Interviewer: The target is an OsmC family protein from Lactobacillaceae.

Target sequence: MGKYIISSKLRKVGAQVDTKTGIHQFIVDEPIAGHGTDAGPNPVQYLLSAVGSCLAITANDIARKHPEIQIKKFETKTTGETTQYQDGRSAVTKIVVQIHAETNLDEAGHKAFMHSVVKDCTVHETLKHAVPIELQFI

Starting minibinder sequence: GPFSAERLRELLEELERTTSPIIAAAVAVYLISKHLERFDEEVRRDVAEVRRLFREGMDEEEVYRALHRLLRRAVEREARAE

Structure prediction before any mutation:
Amino acid sequence: MGKYIISSKLRKVGAQVDTKTGIHQFIVDEPIAGHGTDAGPNPVQYLLSAVGSCLAITANDIARKHPEIQIKKFETKTTGETTQYQDGRSAVTKIVVQIHAETNLDEAGHKAFMHSVVKDCTVHETLKHAVPIELQFI
Amino acid sequence: GPFSAERLRELLEELERTTSPIIAAAVAVYLISKHLERFDEEVRRDVAEVRRLFREGMDEEEVYRALHRLLRRAVEREARAE
């Protein structure tokens, strides 16, 4: 059972948020058109980055535990679409992840590996019933 | 990692202690397929069946049974060869 803690502190410049977890620190912001200073990715971009990053890290964890599996490439491109509702709320309503992965396995084994990566991915498991996520294996 | 009968036995033991057979199956198919000349037609059919299951939905119970049969036969063949 893991516990993760992140702190966020609003700065007085644009929409900048000073964000910290352990020894790591980064700025979350908005683009200028969104009344920010474009000093860092916005919250939606960080959410999307977690999807692709979790898939890649999960693949690495599986390969680390099974040295017969060698990952030659694992790259993702994640896009998200937002919908703004009439009452002023908005949400991410569609996520598409393009996955370009290459391994030493044959086609059937590679498919089995990728199946397990998706199944073991914490962020995908967390989000999959809240937002449609389309996975494209290229 | 290099092929070894001990690695196949490890996979079989892992399978008997877990309900998630997919990666063990991928590893077993990889290892055995690199050395198919060491095995008879029954083992080769078992490999083909696991590959078929990977293509056709990866039902974990079916993969478990197919992998268990594959590993038991492969371990037995390797023990007789030594």

Designer: All structures and outcomes here are computed predictions, not measurements.

Interviewer: The first step is F54L. Is that variant worse at binding than its parent, the starting design?

Designer: No, it's predicted to be far better, and it becomes the parent. In the binder's third helix, Phe54 rests against target Ala108, Gly109 and Ala112. Leucine keeps the alanines, while binder Ala26 now meets Gly109. These small residues form a shallow surface, and a less bulky hydrophobic side chain may let the helices sit closer.

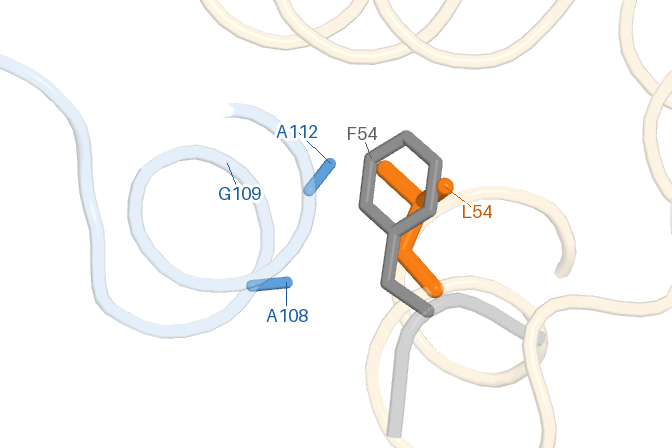
F54L, with the old side chain in gray, the new one in orange, and target Ala108, Gly109 and Ala112 in blue. Only one of the repeated predictions is pictured each time, with dashes for its possible hydrogen bonds; the text follows the consensus of the predictions, so the two can differ.

Interviewer: So if I introduce L31N, does binding go down?

Designer: Yes, predicted binding drops. Leu31, in the binder's second helix, lies against target Glu68. Asparagine keeps that contact and adds a hydrogen bond to it, but that may not repay the cost of taking polar groups out of water. Asparagine also suits helices less well. Leucine stays.

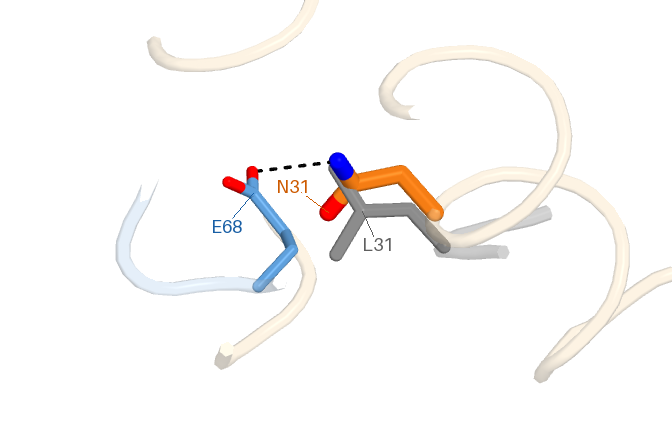
L31N beside target Glu68.

Interviewer: Choose one label for Y30F: beneficial, detrimental, or neutral.

Designer: Neutral, by prediction, so the parent is unchanged. Tyr30, in the binder's second helix, touches target Glu68 and Leu105 and hydrogen-bonds to Asn104. Phenylalanine loses the bond but still lies against all those residues, which suggests the hydroxyl adds little.

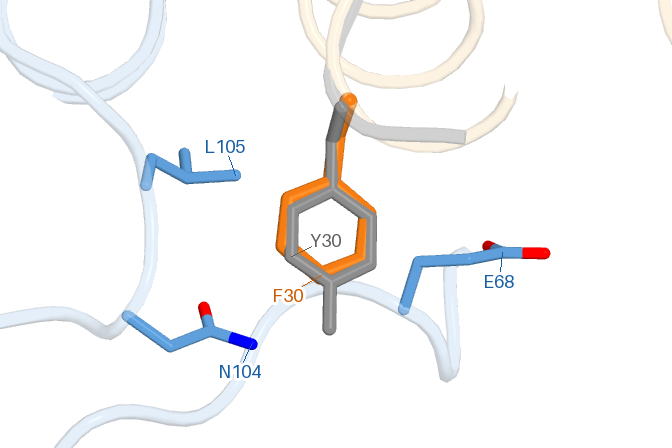
Y30F with target Glu68, Asn104 and Leu105.

Interviewer: How does I22N stack up against the parent on binding?

Designer: Behind it, as modelled. Ile22, also in the binder's second helix, sits against target Ala112, whereas asparagine only grazes Ala112, His115 and Ser116. Binder Glu14 gains a hydrogen bond to target His66, and binder Arg51 loses touch with target Ala108. Giving up a snug nonpolar contact is the likely cost.

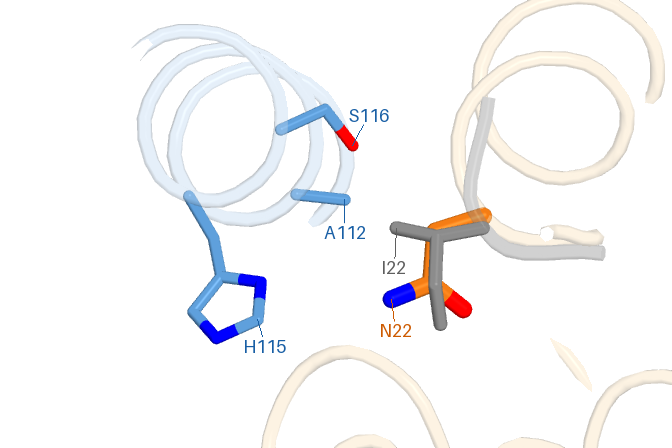
I22N near target Ala112, His115 and Ser116.

Interviewer: With I23Q, is binding tightened or loosened?

Designer: Greatly loosened, by the look of the prediction. Ile23 reaches from the binder's second helix in among target Ile62, His66, Phe113 and Ser116. The glutamine variant has no reliable placement, so its contacts are unknown. I infer that this largely nonpolar site leaves an amide short of partners.

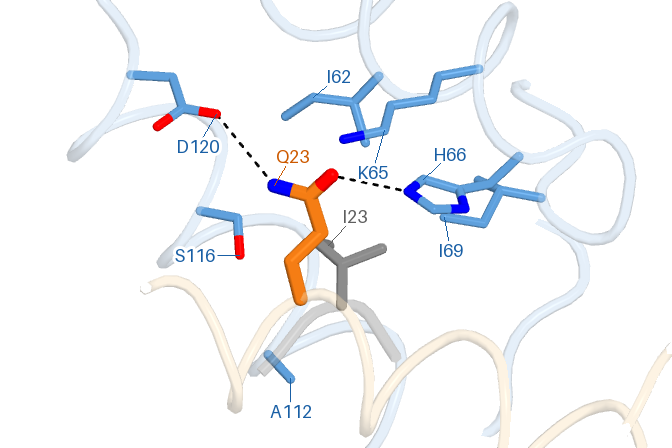
I23Q with target Ile62, Lys65, His66, Ile69, Ala112, Ser116 and Asp120.

Interviewer: Suppose someone swaps in L31Q. Is that an upgrade for binding?

Designer: No, a large predicted downgrade. Glutamine lies against target Glu68 just as leucine does, so the contacts don't explain it. Since glutamine is comfortable in helices, lost hydrophobicity is the more plausible reason that both amides fall short here.

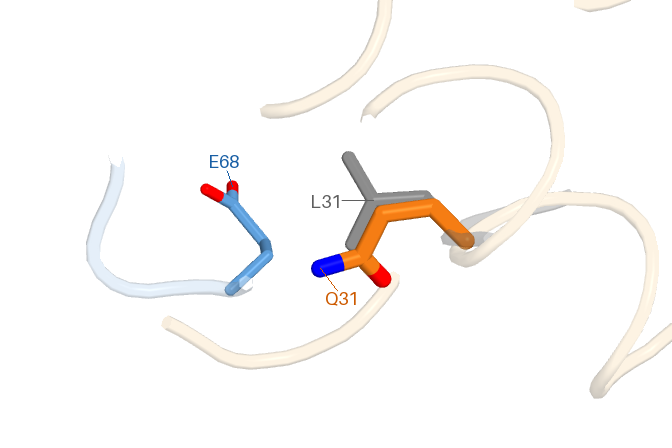
L31Q next to target Glu68.

Interviewer: Is the E82Q variant worse at binding than the parent?

Designer: No, they're predicted to be comparable, and the parent stays. Residue 82 is the binder's tail end, where neither side chain makes lasting contact with the target. A hydrogen bond appears between binder Glu14 and target His66, without evident benefit.

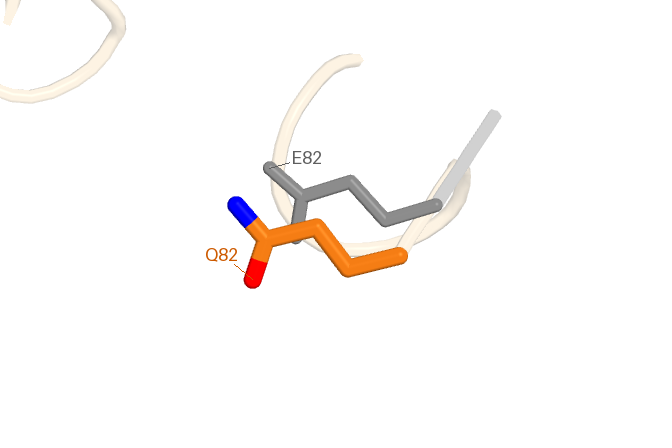
E82Q, with no target residue close enough to be drawn.

Interviewer: If I introduce I22R, does binding go down?

Designer: Yes, computed binding drops sharply. Arginine trades isoleucine's contact with target Ala112 for contact and a hydrogen bond with His115. Binder Glu14 again bonds to target His66, but binder Met58 leaves target Lys111 and Ala112, and binder Tyr30 loses its bond to target Asn104. The long, charged side chain seems to unsettle the surrounding fit.

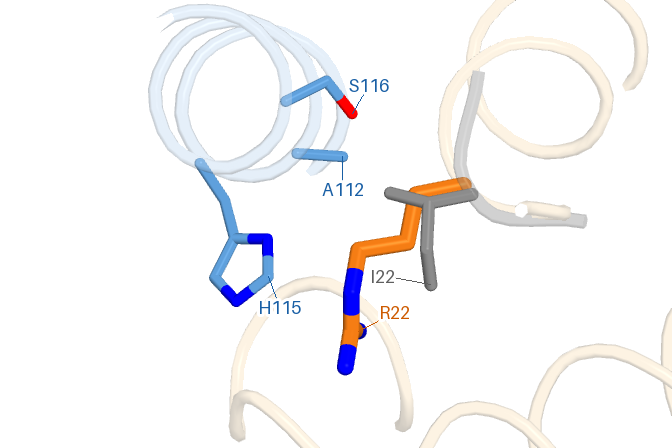
I22R with target Ala112, His115 and Ser116.

Interviewer: Which label fits M58V: beneficial, detrimental, or neutral?

Designer: Strongly detrimental, in the prediction. Met58 extends from a binder loop across target Lys111, Ala112 and His115. With valine, the modelled arrangement is too uncertain to read. A short, branched side chain probably cannot cover the same stretch.

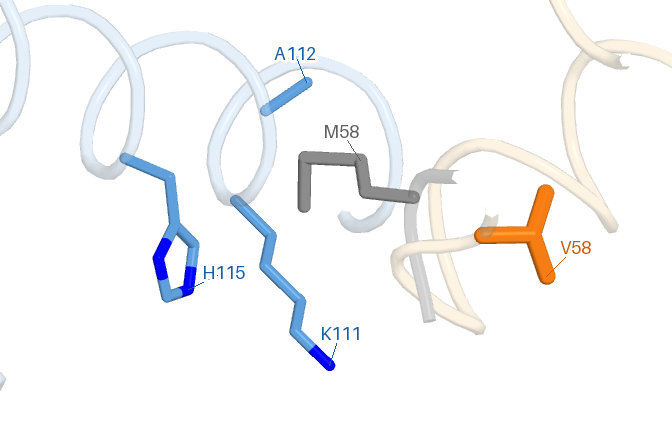
M58V with target Lys111, Ala112 and His115.

Interviewer: How does Y30T compare with the parent?

Designer: It falls behind in predicted binding. Threonine keeps target Leu105 and hydrogen-bonds to the backbone of Asp106, but gives up tyrosine's contacts with Glu68 and Asn104. Binder Val27 also loses target His66, and binder Leu31 loses target Glu68. Threonine's polar, branched side chain may shift how this helix sits.

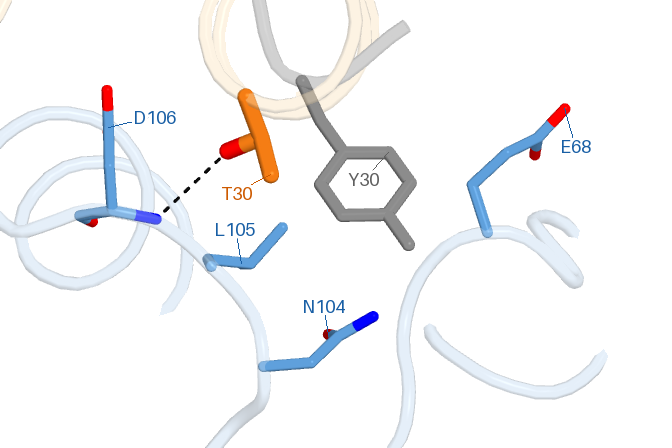
Y30T among target Glu68, Asn104, Leu105 and Asp106.

Interviewer: Does V27M tighten binding or loosen it?

Designer: It's predicted to loosen it a great deal. Val27, in the binder's second helix, nestles against the target loop at His66, Glu68 and Ile69. Methionine yields no trustworthy bound arrangement. Both are hydrophobic, so I suspect there is no room for the extra length.

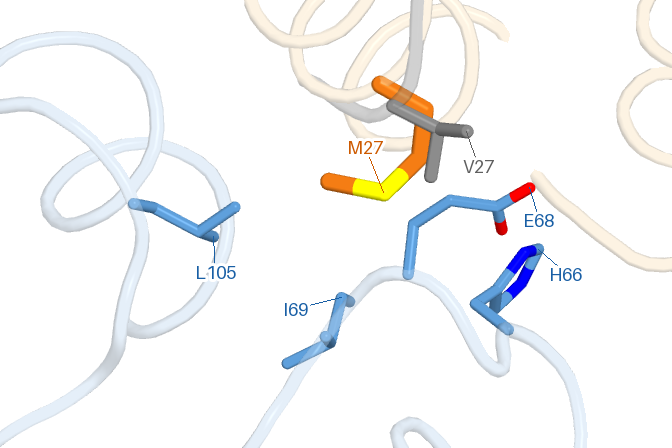
V27M with target His66, Glu68, Ile69 and Leu105.

Interviewer: Suppose the replacement is A24L. Would that be an upgrade?

Designer: Yes, a predicted upgrade, and the parent now carries F54L/A24L. Ala24, in the binder's second helix, has no persistent target contact, and leucine only brushes target His66. Nearby, binder Ile22 gains target His115, binder Ile23 exchanges target His66 for Ile69, and binder Leu31 loses target Glu68. The benefit may come more from this reseating than from leucine's own contact.

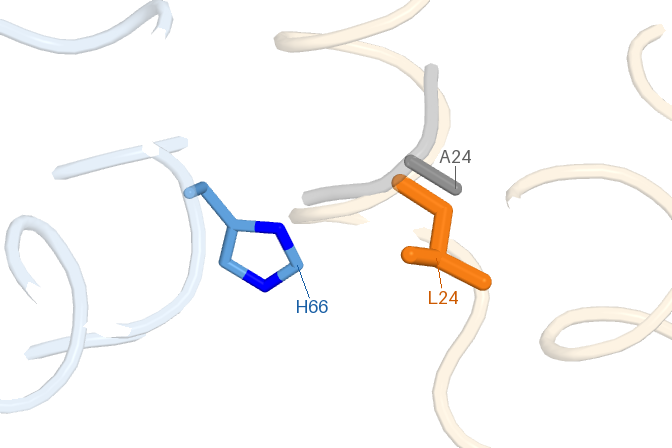
A24L beside target His66.

Interviewer: Is M58E worse at binding than this new parent?

Designer: Yes, far worse, as computed. Methionine's contacts with target Lys111, Ala112 and His115 vanish, and glutamate finds no stable partner, even with that lysine nearby. Binder Ile22 loses target His115, and binder Ile23 slips back from target Ile69 to His66. A charged group presumably prefers water to this patch.

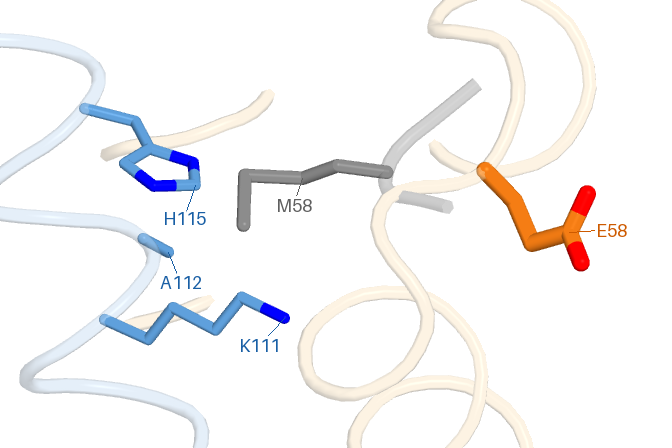
M58E near target Lys111, Ala112 and His115.

Interviewer: And if I introduce M58V with binder Leu24 now present, does binding go down?

Designer: Yes, the predicted drop is again large. This time the contacts are readable: valine reaches target His115 but misses Lys111 and Ala112, and binder Arg55 loses contact with target Ala108. Hydrophobicity without reach appears insufficient.

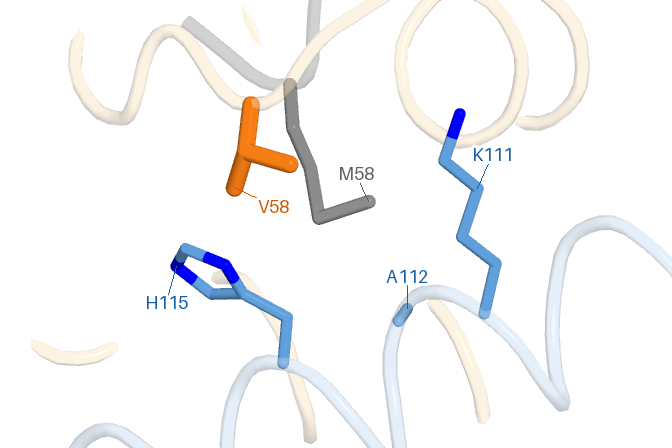
M58V alongside target Lys111, Ala112 and His115.

Interviewer: Give M58Q a label: beneficial, detrimental, or neutral.

Designer: Detrimental, by a wide predicted margin. Glutamine is uncharged and close to methionine in length, yet holds none of its contacts. Binder Ile22 and Ile23 change partners as they do with glutamate, and binder Arg51 loses target Ala108. Together, these replacements suggest the site needs both length and nonpolar character.

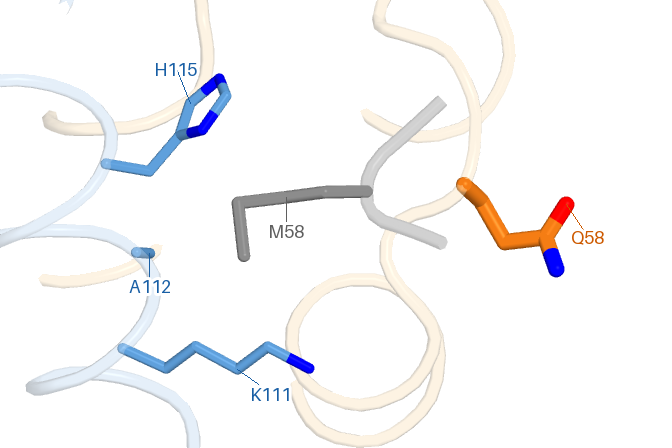
M58Q with target Lys111, Ala112 and His115.

Interviewer: How does A26Q stack up against the parent?

Designer: Far behind it in modelled binding. Ala26, in the binder's second helix, sits against target Gly109, and the glutamine variant cannot be placed with confidence. Alanine opposite glycine allows helices to approach very closely, so a longer side chain probably wedges them apart.

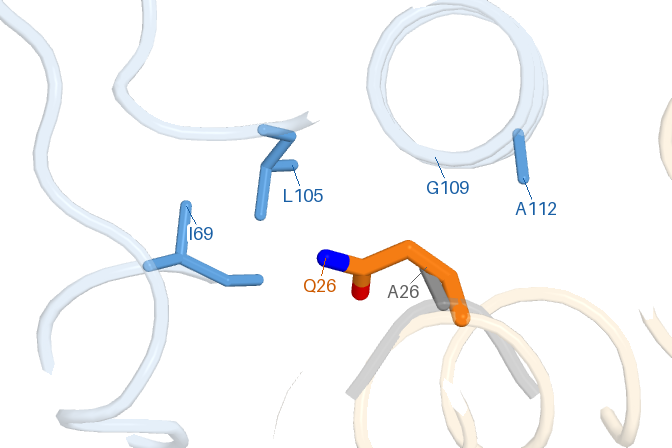
A26Q with target Ile69, Leu105, Gly109 and Ala112.

Interviewer: With I22Y, is binding tightened or loosened?

Designer: Seemingly neither, going by the prediction, so isoleucine stays. Tyrosine keeps the contact with target His115 and loses Ala112, while binder Ile23 moves from target Ile69 to His66. The ring may supply enough nonpolar surface to compensate, unlike asparagine or arginine on the earlier parent.

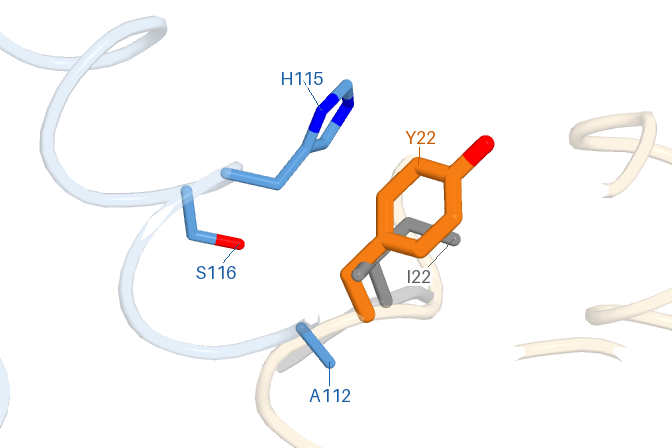
I22Y near target Ala112, His115 and Ser116.

Interviewer: Suppose someone swaps in Y30A. Is that an upgrade for binding?

Designer: Yes, a predicted upgrade, and it joins the parent. Alanine only skims target Glu68 and Leu105 and loses tyrosine's hydrogen bond to Asn104, so the contacts don't explain the gain. Perhaps the ring is dispensable and alanine's strong preference for helices matters more. That would fit phenylalanine being neutral and threonine, a poor helix former, doing worse, though both are judged on the earlier parent.

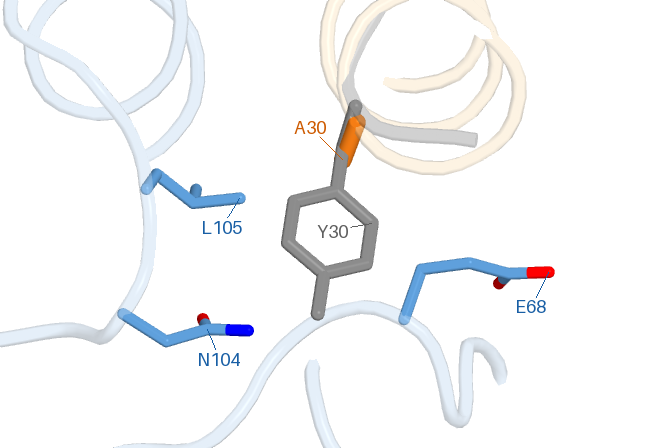
Y30A with target Glu68, Asn104 and Leu105.

Interviewer: Is the R55Q variant worse at binding than the parent?

Designer: No, they're comparable in the prediction, and this step leaves arginine in place. From the binder's third helix, either residue touches target Ala108 and makes a backbone hydrogen bond to Lys111. Neither interaction seems to need the positive charge.

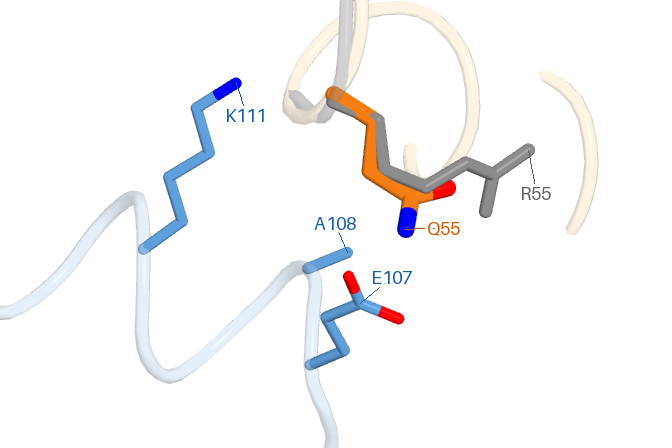
R55Q with target Glu107, Ala108 and Lys111.

Interviewer: Which design comes out best overall?

Designer: The one carrying A24L/Y30A/F54L. It is predicted to bind far better than the start, and its interface is modelled with confidence.

Its sequence: GPFSAERLRELLEELERTTSPIILAAVAVALISKHLERFDEEVRRDVAEVRRLLREGMDEEEVYRALHRLLRRAVEREARAE

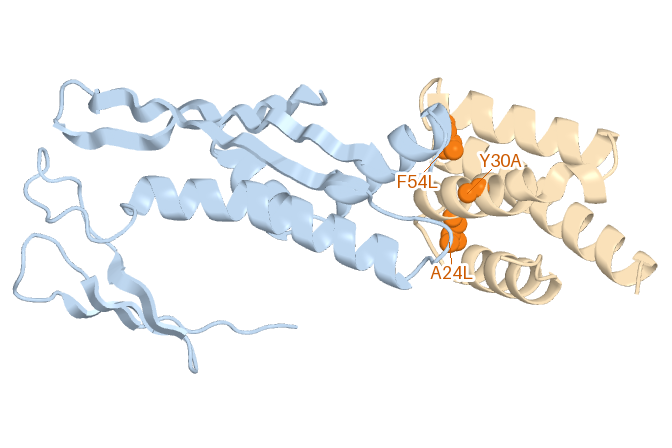
The whole final complex, with the target in pale blue, the binder in pale orange, and the A24L/Y30A/F54L side chains as orange spheres.

Interviewer: What does this target want from a binder?

Designer: The predictions favor a close, mostly nonpolar fit. On the binder's second helix, that means hydrophobic Ile23 among target Ile62, Ile69, Phe113 and Ser116, compact Val27 against the target loop from His66 to Ile69, and tiny Ala26 opposite target Gly109. Along the target helix from Ala108 to His115, they favor leucine over phenylalanine at binder position 54, a long nonpolar methionine at 58, and isoleucine or tyrosine at 22. At the margins, they prefer binder Leu24 and Ala30, though these make little direct contact.

Salt bridges surround that core, joining binder Arg7, Arg51 and Glu60 to target Glu68, Asp106 and Lys119 respectively, but no replacement tests their worth. Binder positions 55 and 82 tolerate glutamine.

On the binder, the predictions argue against extra length at 26 or 27, glutamine at 23, asparagine or arginine at 22, threonine at 30, amides at 31, and short or polar side chains at 58. They also discourage trading nonpolar fit for a new hydrogen bond.